The target was the bacterial mRNA interferase RelE/StbE.

Target sequence: MDMYEVTLSKAAKKSIENLPMVDRKKLNRLIDSLKTTGPMQPSFRNFSKLGKDTYHCHLSYSWVACWRNENGTLTIEVYYVGSREKAPY

Starting nanobody (VHH), numbered sequentially along the chain: EVQLVESGGGLVQPGGSLRLSCAASGFSISDYLMGWFRQAPGQEREFVALIAADGLYTDYSDSARGRFTISRDNAKNTVYLQMNSLKPEDTGVYFCAASDGVNGKKPEGYKYWGQGTQVTVSS

Predicted starting complex, target first:
């Protein structure tokens, strides 16, 4: 049963179209885990709490995902999926 | 009142080292991604280093990588920048800043700023 609603920004949805298959599978697992357990995902590679409401992990060496969860809500937005070099953190 | 206060700047010869400190008051840095920027006269503020709120992620500009180390001590509410192998090109005012964790390599991503501390690398 999902405890959180997970959305993706328009930019993140577009970036997924070019994501390698392996990284897309990892992203899908991340999204499923976000839905069921929330924003803290220490089992994912290089997970870090960036700020108060912002988090990231690496899908692979080259690709990262960033998400936010406003404290006290059951909503999570994945606002970045893309190259590690261009990540907005 | 929210305040960031940098210290530890000064005059140093090329090849030398300095350790900058940034003491925060009025808020806890434990919730913030922290960064260091520098600014030479006539130039825009330049990203130097960042460290995530939980301390598990750091990143550096190309010029700082391998020479500078950012760290944080959340219990002391303080962020540090250890600068080794200093070059004249490192001369400038160094600013500590706090971010919500978005756009941490750009000045626009930072909510609170310190007054800066002068670093001068010269013979």
């Amino acid at each position: 049963m999902d405890m959180y609603e997970v959305t993706l920004s328009k930019a993140a949805k577009k970036s997924i179209e070019n994501l390698p298959m392996v990284d897309r599978k990892k992203l899908n697992r991340l999204i499923d885990s976000l839905k069921t357990t929330g924003p803290m995902q220490p089992s994912f590679r290089n997970f870090s709490k960036l700020g108060k409401d912002t988090y990231h992990c690496h899908l692979s060496y080259s690709w990262v995902a960033c998400w936010r969860n406003e404290n006290g809500t059951l909503t999570i937005e994945v606002y970045y999926v893309g190259s590690r070099e261009k990540a907005p953190y | 009142e929210v305040q960031l206060v940098e210290s530890g700047g000064g005059l140093v010869q090329p090849g030398g080292s300095l350790r900058l400190s940034c003491a925060a008051s009025g808020f806890s840095i434990s919730d913030y991604l922290m960064g260091w920027f520098r600014q030479a006269p006539g130039q825009e503020r330049e990203f130097v280093a960042l460290i995530a709120a939980d301390g598990l992620y750091t990143d550096y500009s190309d010029s700082a990588r391998g020479r500078f180390t950012i760290s944080r001590d959340n219990a002391k509410n303080t962020v540090y920048l250890q600068m080794n192998s200093l070059k004249p090109e490192d001369t400038g005012v160094y600013f500590c800043a706090a971010s919500d964790g978005v756009n941490g390599k750009k000045p626009e991503g930072y909510k609170y700023w310190g007054q800066g501390t002068q670093v001068t690398v010269s013979s």

Every structure and binding outcome described here was computed, not measured.

The first mutant, L56P in CDR2, ranked far worse than the starting design, which served as the baseline. Leu56 had only grazed target Phe47 and Ser48, yet with proline there the nanobody could not be placed with confidence. Proline restricts the backbone and lacks an amide hydrogen, so it may have distorted the loop.

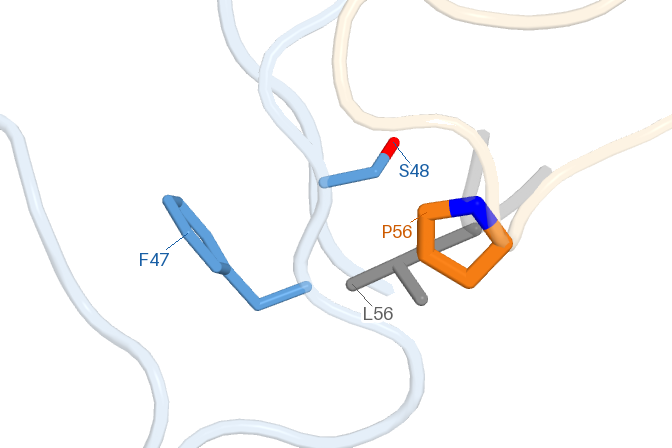
L56P beside target Phe47 and Ser48, with the old side chain in gray, the new one in orange and target residues in blue. The close-ups each come from a single predicted structure, whose polar contacts are dashed; only those that persist from model to model count as bonds in the text.

L33T in CDR1 was predicted to diminish binding sharply. Leu33 had rested against target Leu50 and shared a backbone hydrogen bond with it, whereas the mutant gave no reliable complex. Threonine is shorter and more polar, and probably could not replace the hydrophobic contact between the leucines.

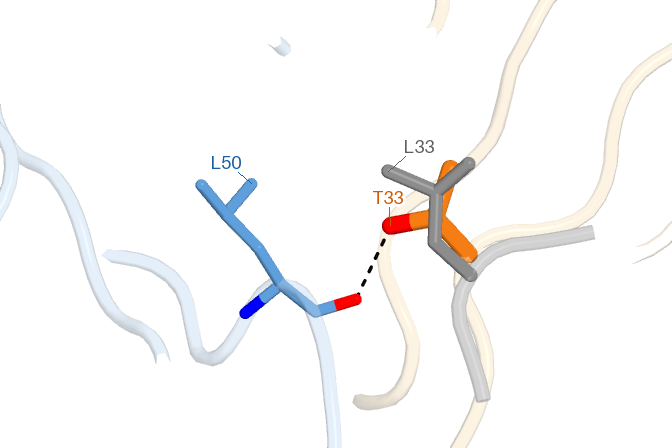
L33T shown with target Leu50.

The CDR2 substitution A53I was far inferior by the score. Ala53 had lain against target Gly51 while its backbone hydrogen-bonded to those of target Lys49 and Leu50. No dependable binding mode emerged with isoleucine, which suggested that the two main chains ran too close to admit a branched side chain.

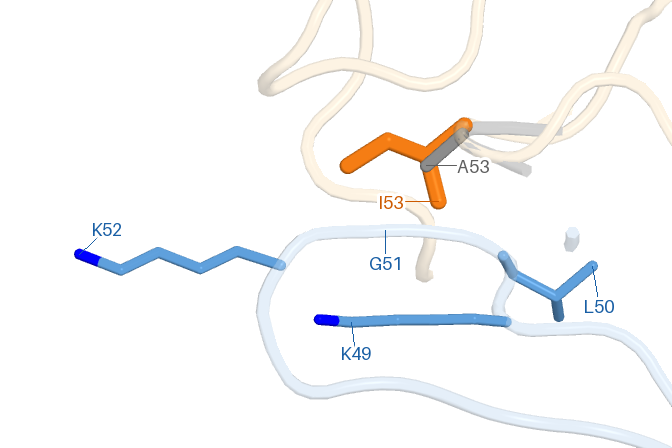
A53I next to target Lys49, Leu50, Gly51 and Lys52.

With L33A, the design ranked far worse than the baseline, and its position on the target became uncertain. Alanine could in principle keep the backbone bond to target Leu50, but offers little surface to its side chain. Together with L33T, this pointed to a need for leucine's hydrophobic bulk.

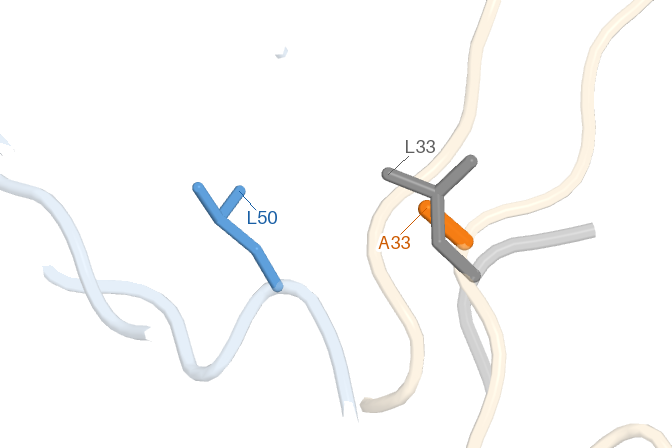
L33A shown with target Leu50.

D54N in CDR2 greatly diminished predicted binding. Asp54 had sat against target Ser48 and Lys49, hydrogen-bonding to the serine and engaging the lysine's backbone through both its main chain and its side chain. Asparagine is nearly the same size but yielded no convincing complex, so the carboxylate's charge or its ability to accept hydrogen bonds probably mattered.

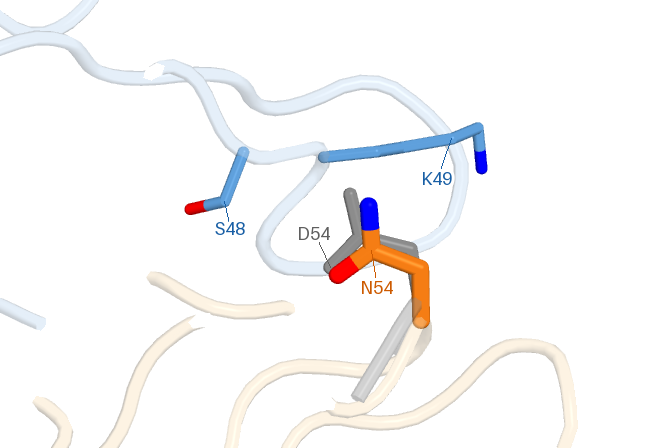
D54N beside target Ser48 and Lys49.

The A52F mutant ranked far worse. The methyl group of Ala52 in CDR2 had touched target Leu50, and with phenylalanine the prediction settled on no trustworthy arrangement. Although the ring is also hydrophobic, there was probably no room for it.

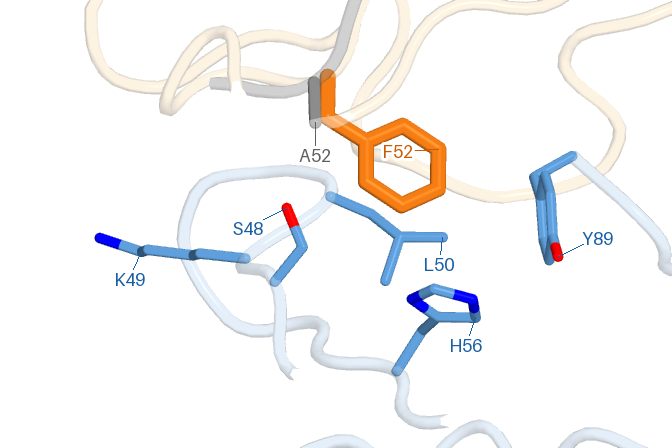
A52F among target Ser48, Lys49, Leu50, His56 and Tyr89.

D31E in CDR1 left the ranking essentially unchanged and was not kept. Like aspartate, Glu31 leaned on target Lys52 and formed a backbone hydrogen bond with it. The longer acidic side chain appeared to fit without adding anything.

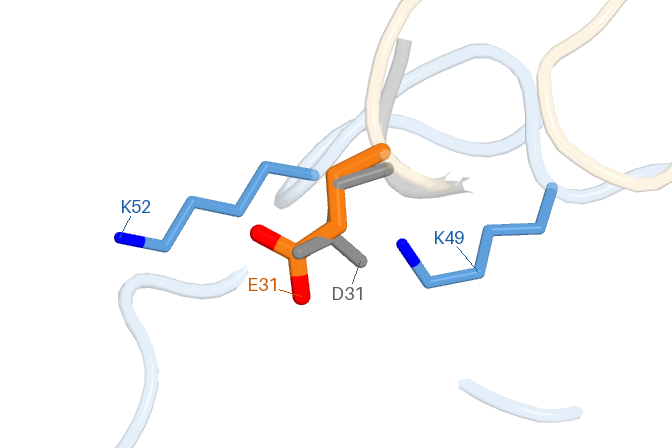
D31E near target Lys49 and Lys52.

At the same position, D31L was inferior by the score. Leu31 kept the backbone bond to target Lys52 but no longer packed against it, while binder Gly104 gained a backbone bond to target Pro88. Since both acidic residues had held the lysine, a negative charge likely suited this spot better than a hydrocarbon did.

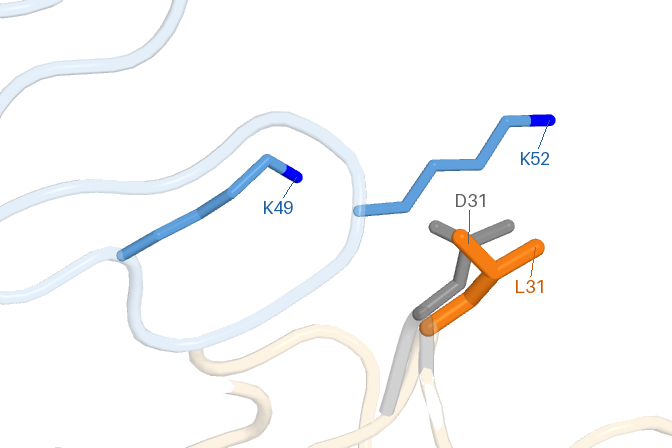
D31L near target Lys49 and Lys52.

D54Y ranked far worse than the baseline. Aspartate's hydrogen bonds to target Ser48 and Lys49 gave way to a model too uncertain to interpret. Tyrosine's bulk may have contributed, but loss of the carboxylate would account for both this mutant and D54N.

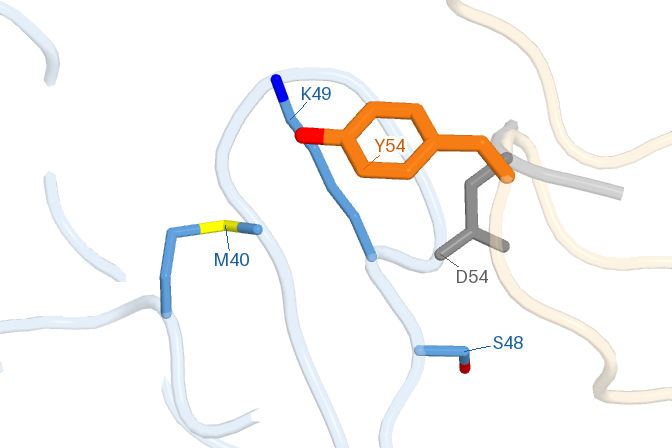
D54Y with target Met40, Ser48 and Lys49.

In CDR3, G101Y was predicted to diminish binding greatly. Gly101 had lightly brushed target Leu50, Gly51, Thr54, Tyr79, Pro88 and Tyr89, and the mutant could not be positioned reliably. A glycine so closely surrounded may have left little space for a large side chain.

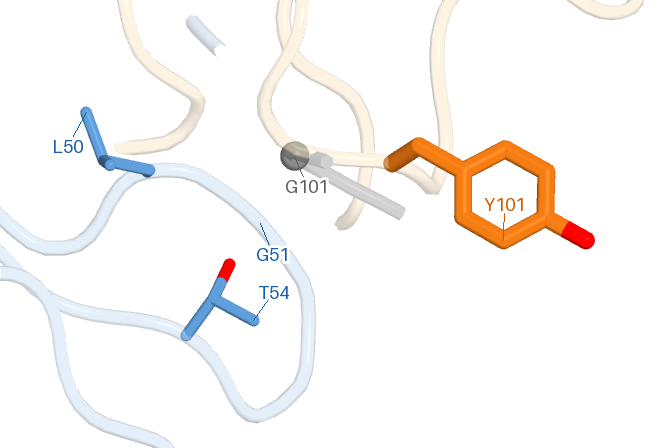
G101Y beside target Leu50, Gly51 and Thr54.

Y57W in CDR2 ranked better and became the new baseline. Tyr57 had contacted target His56 and Tyr89; tryptophan kept both and extended to target Asn46 and His58. The broader ring probably covered this partly aromatic surface more fully, outweighing the loss of the hydrogen bond between binder Asp54 and target Ser48.

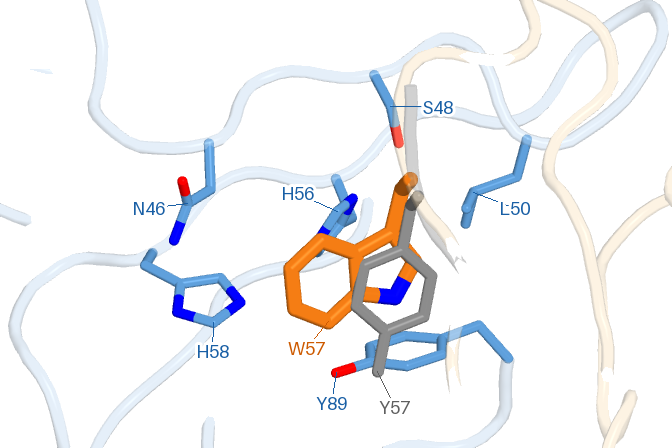
Y57W among target Asn46, Ser48, Leu50, His56, His58 and Tyr89.

Added to the Y57W baseline, D31E ranked about the same and was not carried forward. Glu31 retained the packing and backbone bond with target Lys52, and this time also formed a salt bridge with target Lys49. Surface salt bridges compete with water and restrain flexible side chains, which may explain why this one brought no clear gain.

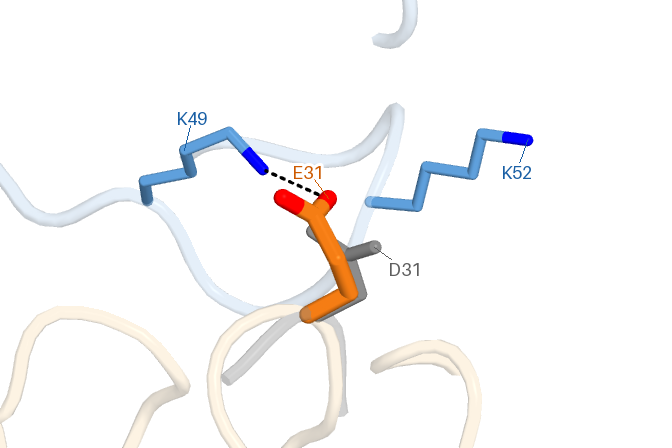
D31E in the Y57W background, with target Lys49 and Lys52.

G101Y on this baseline was far inferior by the score. In place of glycine's glancing contacts, Tyr101 pressed against target Thr54 and Arg68 and hydrogen-bonded to the arginine, but binder Asp100 lost its backbone hydrogen bond to Thr54. Fitting the ring in may have displaced CDR3 at a cost that the new contacts could not repay.

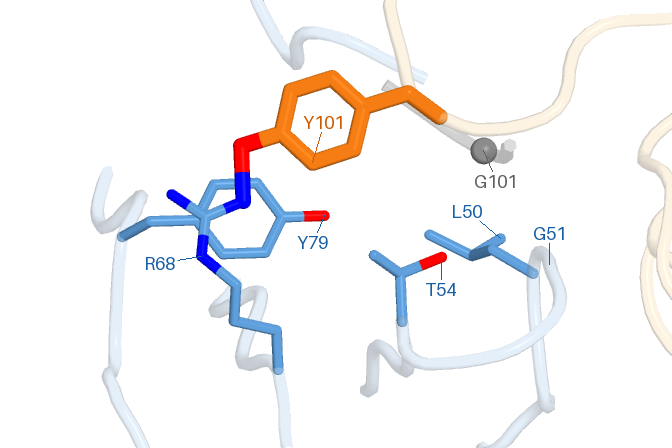
G101Y in the Y57W background, with target Leu50, Gly51, Thr54, Arg68 and Tyr79.

The CDR3 mutant N103Y ranked worse. Asn103 had shared a backbone hydrogen bond with target Pro88, whereas tyrosine simply lay against the proline. Binder Gly104 also switched its backbone bond from target Tyr89 to Pro88. The large ring may have fitted poorly beside the target's C-terminal tail, though the contacts alone did not explain the decline.

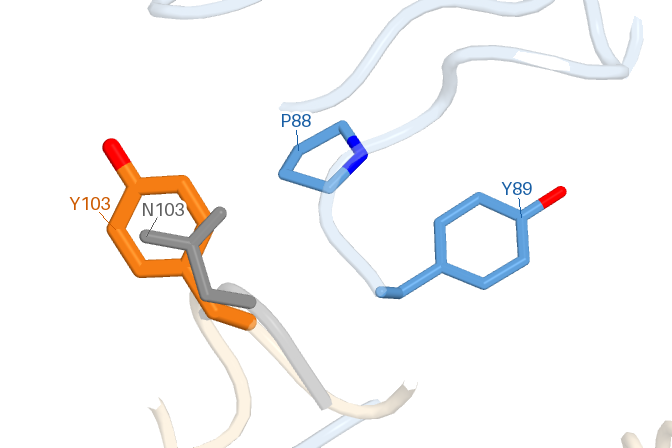
N103Y next to target Pro88 and Tyr89.

L56R made no appreciable difference to predicted binding, so the baseline kept Leu56. Arginine settled against target Ser48, where leucine had only skimmed that residue and Phe47. Tolerance of such a different side chain supported the idea that proline's earlier effect had come through the backbone.

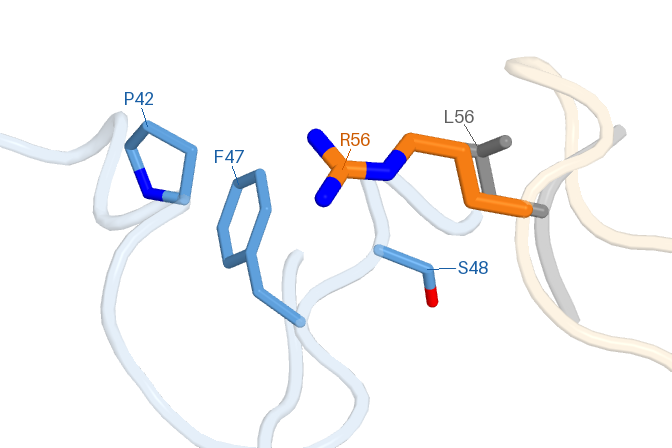
L56R with target Pro42, Phe47 and Ser48.

The charge reversal D54K ranked far worse. In the baseline, Asp54 still touched target Ser48 and Lys49 and bonded to the Lys49 backbone, but the mutant produced no credible complex. Lysine's side chain cannot accept hydrogen bonds and may have been repelled by Lys49. As with asparagine and tyrosine, the missing carboxylate was the simplest explanation.

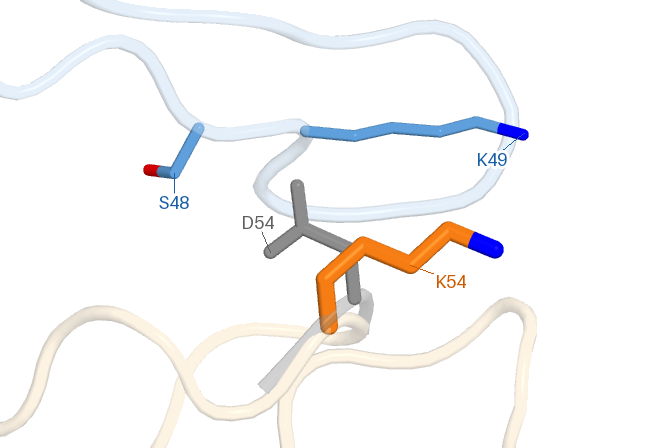
D54K beside target Ser48 and Lys49.

K105R in CDR3 was predicted to boost binding and joined Y57W in the baseline. Arg105 preserved lysine's backbone hydrogen bond with target Tyr89 and added side-chain bonds to the backbone of target Glu85 and Ala87. Because the charge was unchanged, the gain plausibly came from the guanidinium group, which can donate to several carbonyls at once.

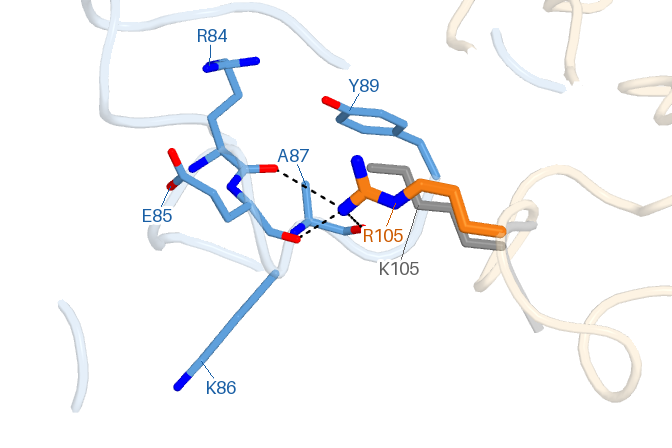
K105R with target Arg84, Glu85, Lys86, Ala87 and Tyr89.

D59T in CDR2 was superior by the score to the Y57W/K105R baseline and was kept. Both aspartate and threonine touched target Tyr89, so the contacts changed elsewhere. The binder's own Leu50 now met Tyr89, the Gly101 backbone bonded to target Tyr79, and Asn103 traded its backbone bond with target Pro88 for packing. Binder Gly104 lost its bond to Tyr89, and Arg105 its bond to target Glu85. Removing a negative charge near the target's terminal tyrosine may have let the tail settle more comfortably, but no single contact could be credited.

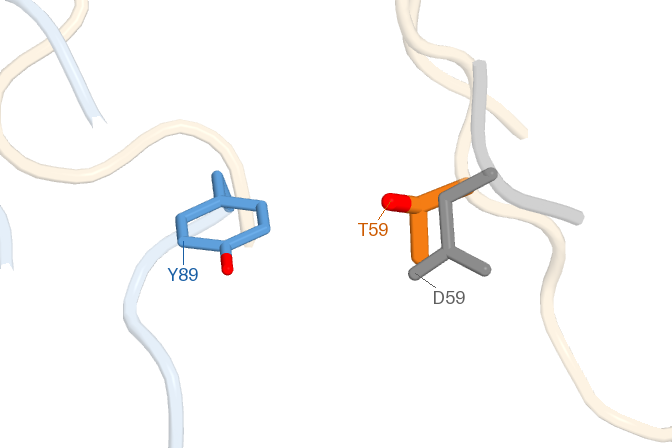
D59T shown with target Tyr89.

The best design overall was Y57W/D59T/K105R, which ranked far better than the starting nanobody and had a confidently predicted interface.

Final sequence: EVQLVESGGGLVQPGGSLRLSCAASGFSISDYLMGWFRQAPGQEREFVALIAADGLWTTYSDSARGRFTISRDNAKNTVYLQMNSLKPEDTGVYFCAASDGVNGRKPEGYKYWGQGTQVTVSS

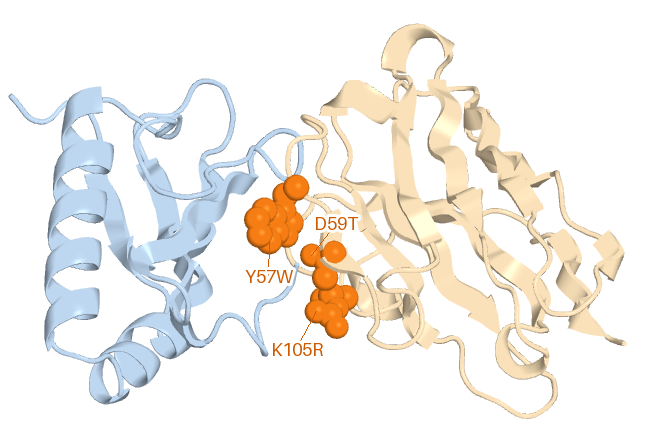
The whole final complex, with the target in pale blue, the binder in pale orange and the Y57W/D59T/K105R side chains as orange spheres.

The predictions favored a binder that followed target Ser48 through Lys52 closely, with backbone hydrogen bonds from binder positions 31, 33, 53 and 54. This stretch called for an acidic residue at 31, leucine at 33 against target Leu50, small alanines at 52 and 53, and aspartate at 54. Nearby, tryptophan was preferred at binder position 57, where it spanned target Asn46, His56, His58 and Tyr89, while position 56 accepted leucine or arginine.

Around the target's C-terminal tail, the predictions favored neutral threonine at binder position 59, asparagine at 103 and arginine at 105. In the final model, that arginine lay against target Pro88 and Tyr89 and bonded to the Tyr89 backbone, so its exact partners varied between models. CDR3 also held target Thr54 through the Asp100 backbone, Tyr79 through Gly101 and Val102, and Pro88 through Gly104. The binder substitutions to avoid, by these predictions, were added bulk at 52, 53, 101 or 103, a shorter side chain at 33, leucine at 31, proline at 56 and loss of the carboxylate at 54.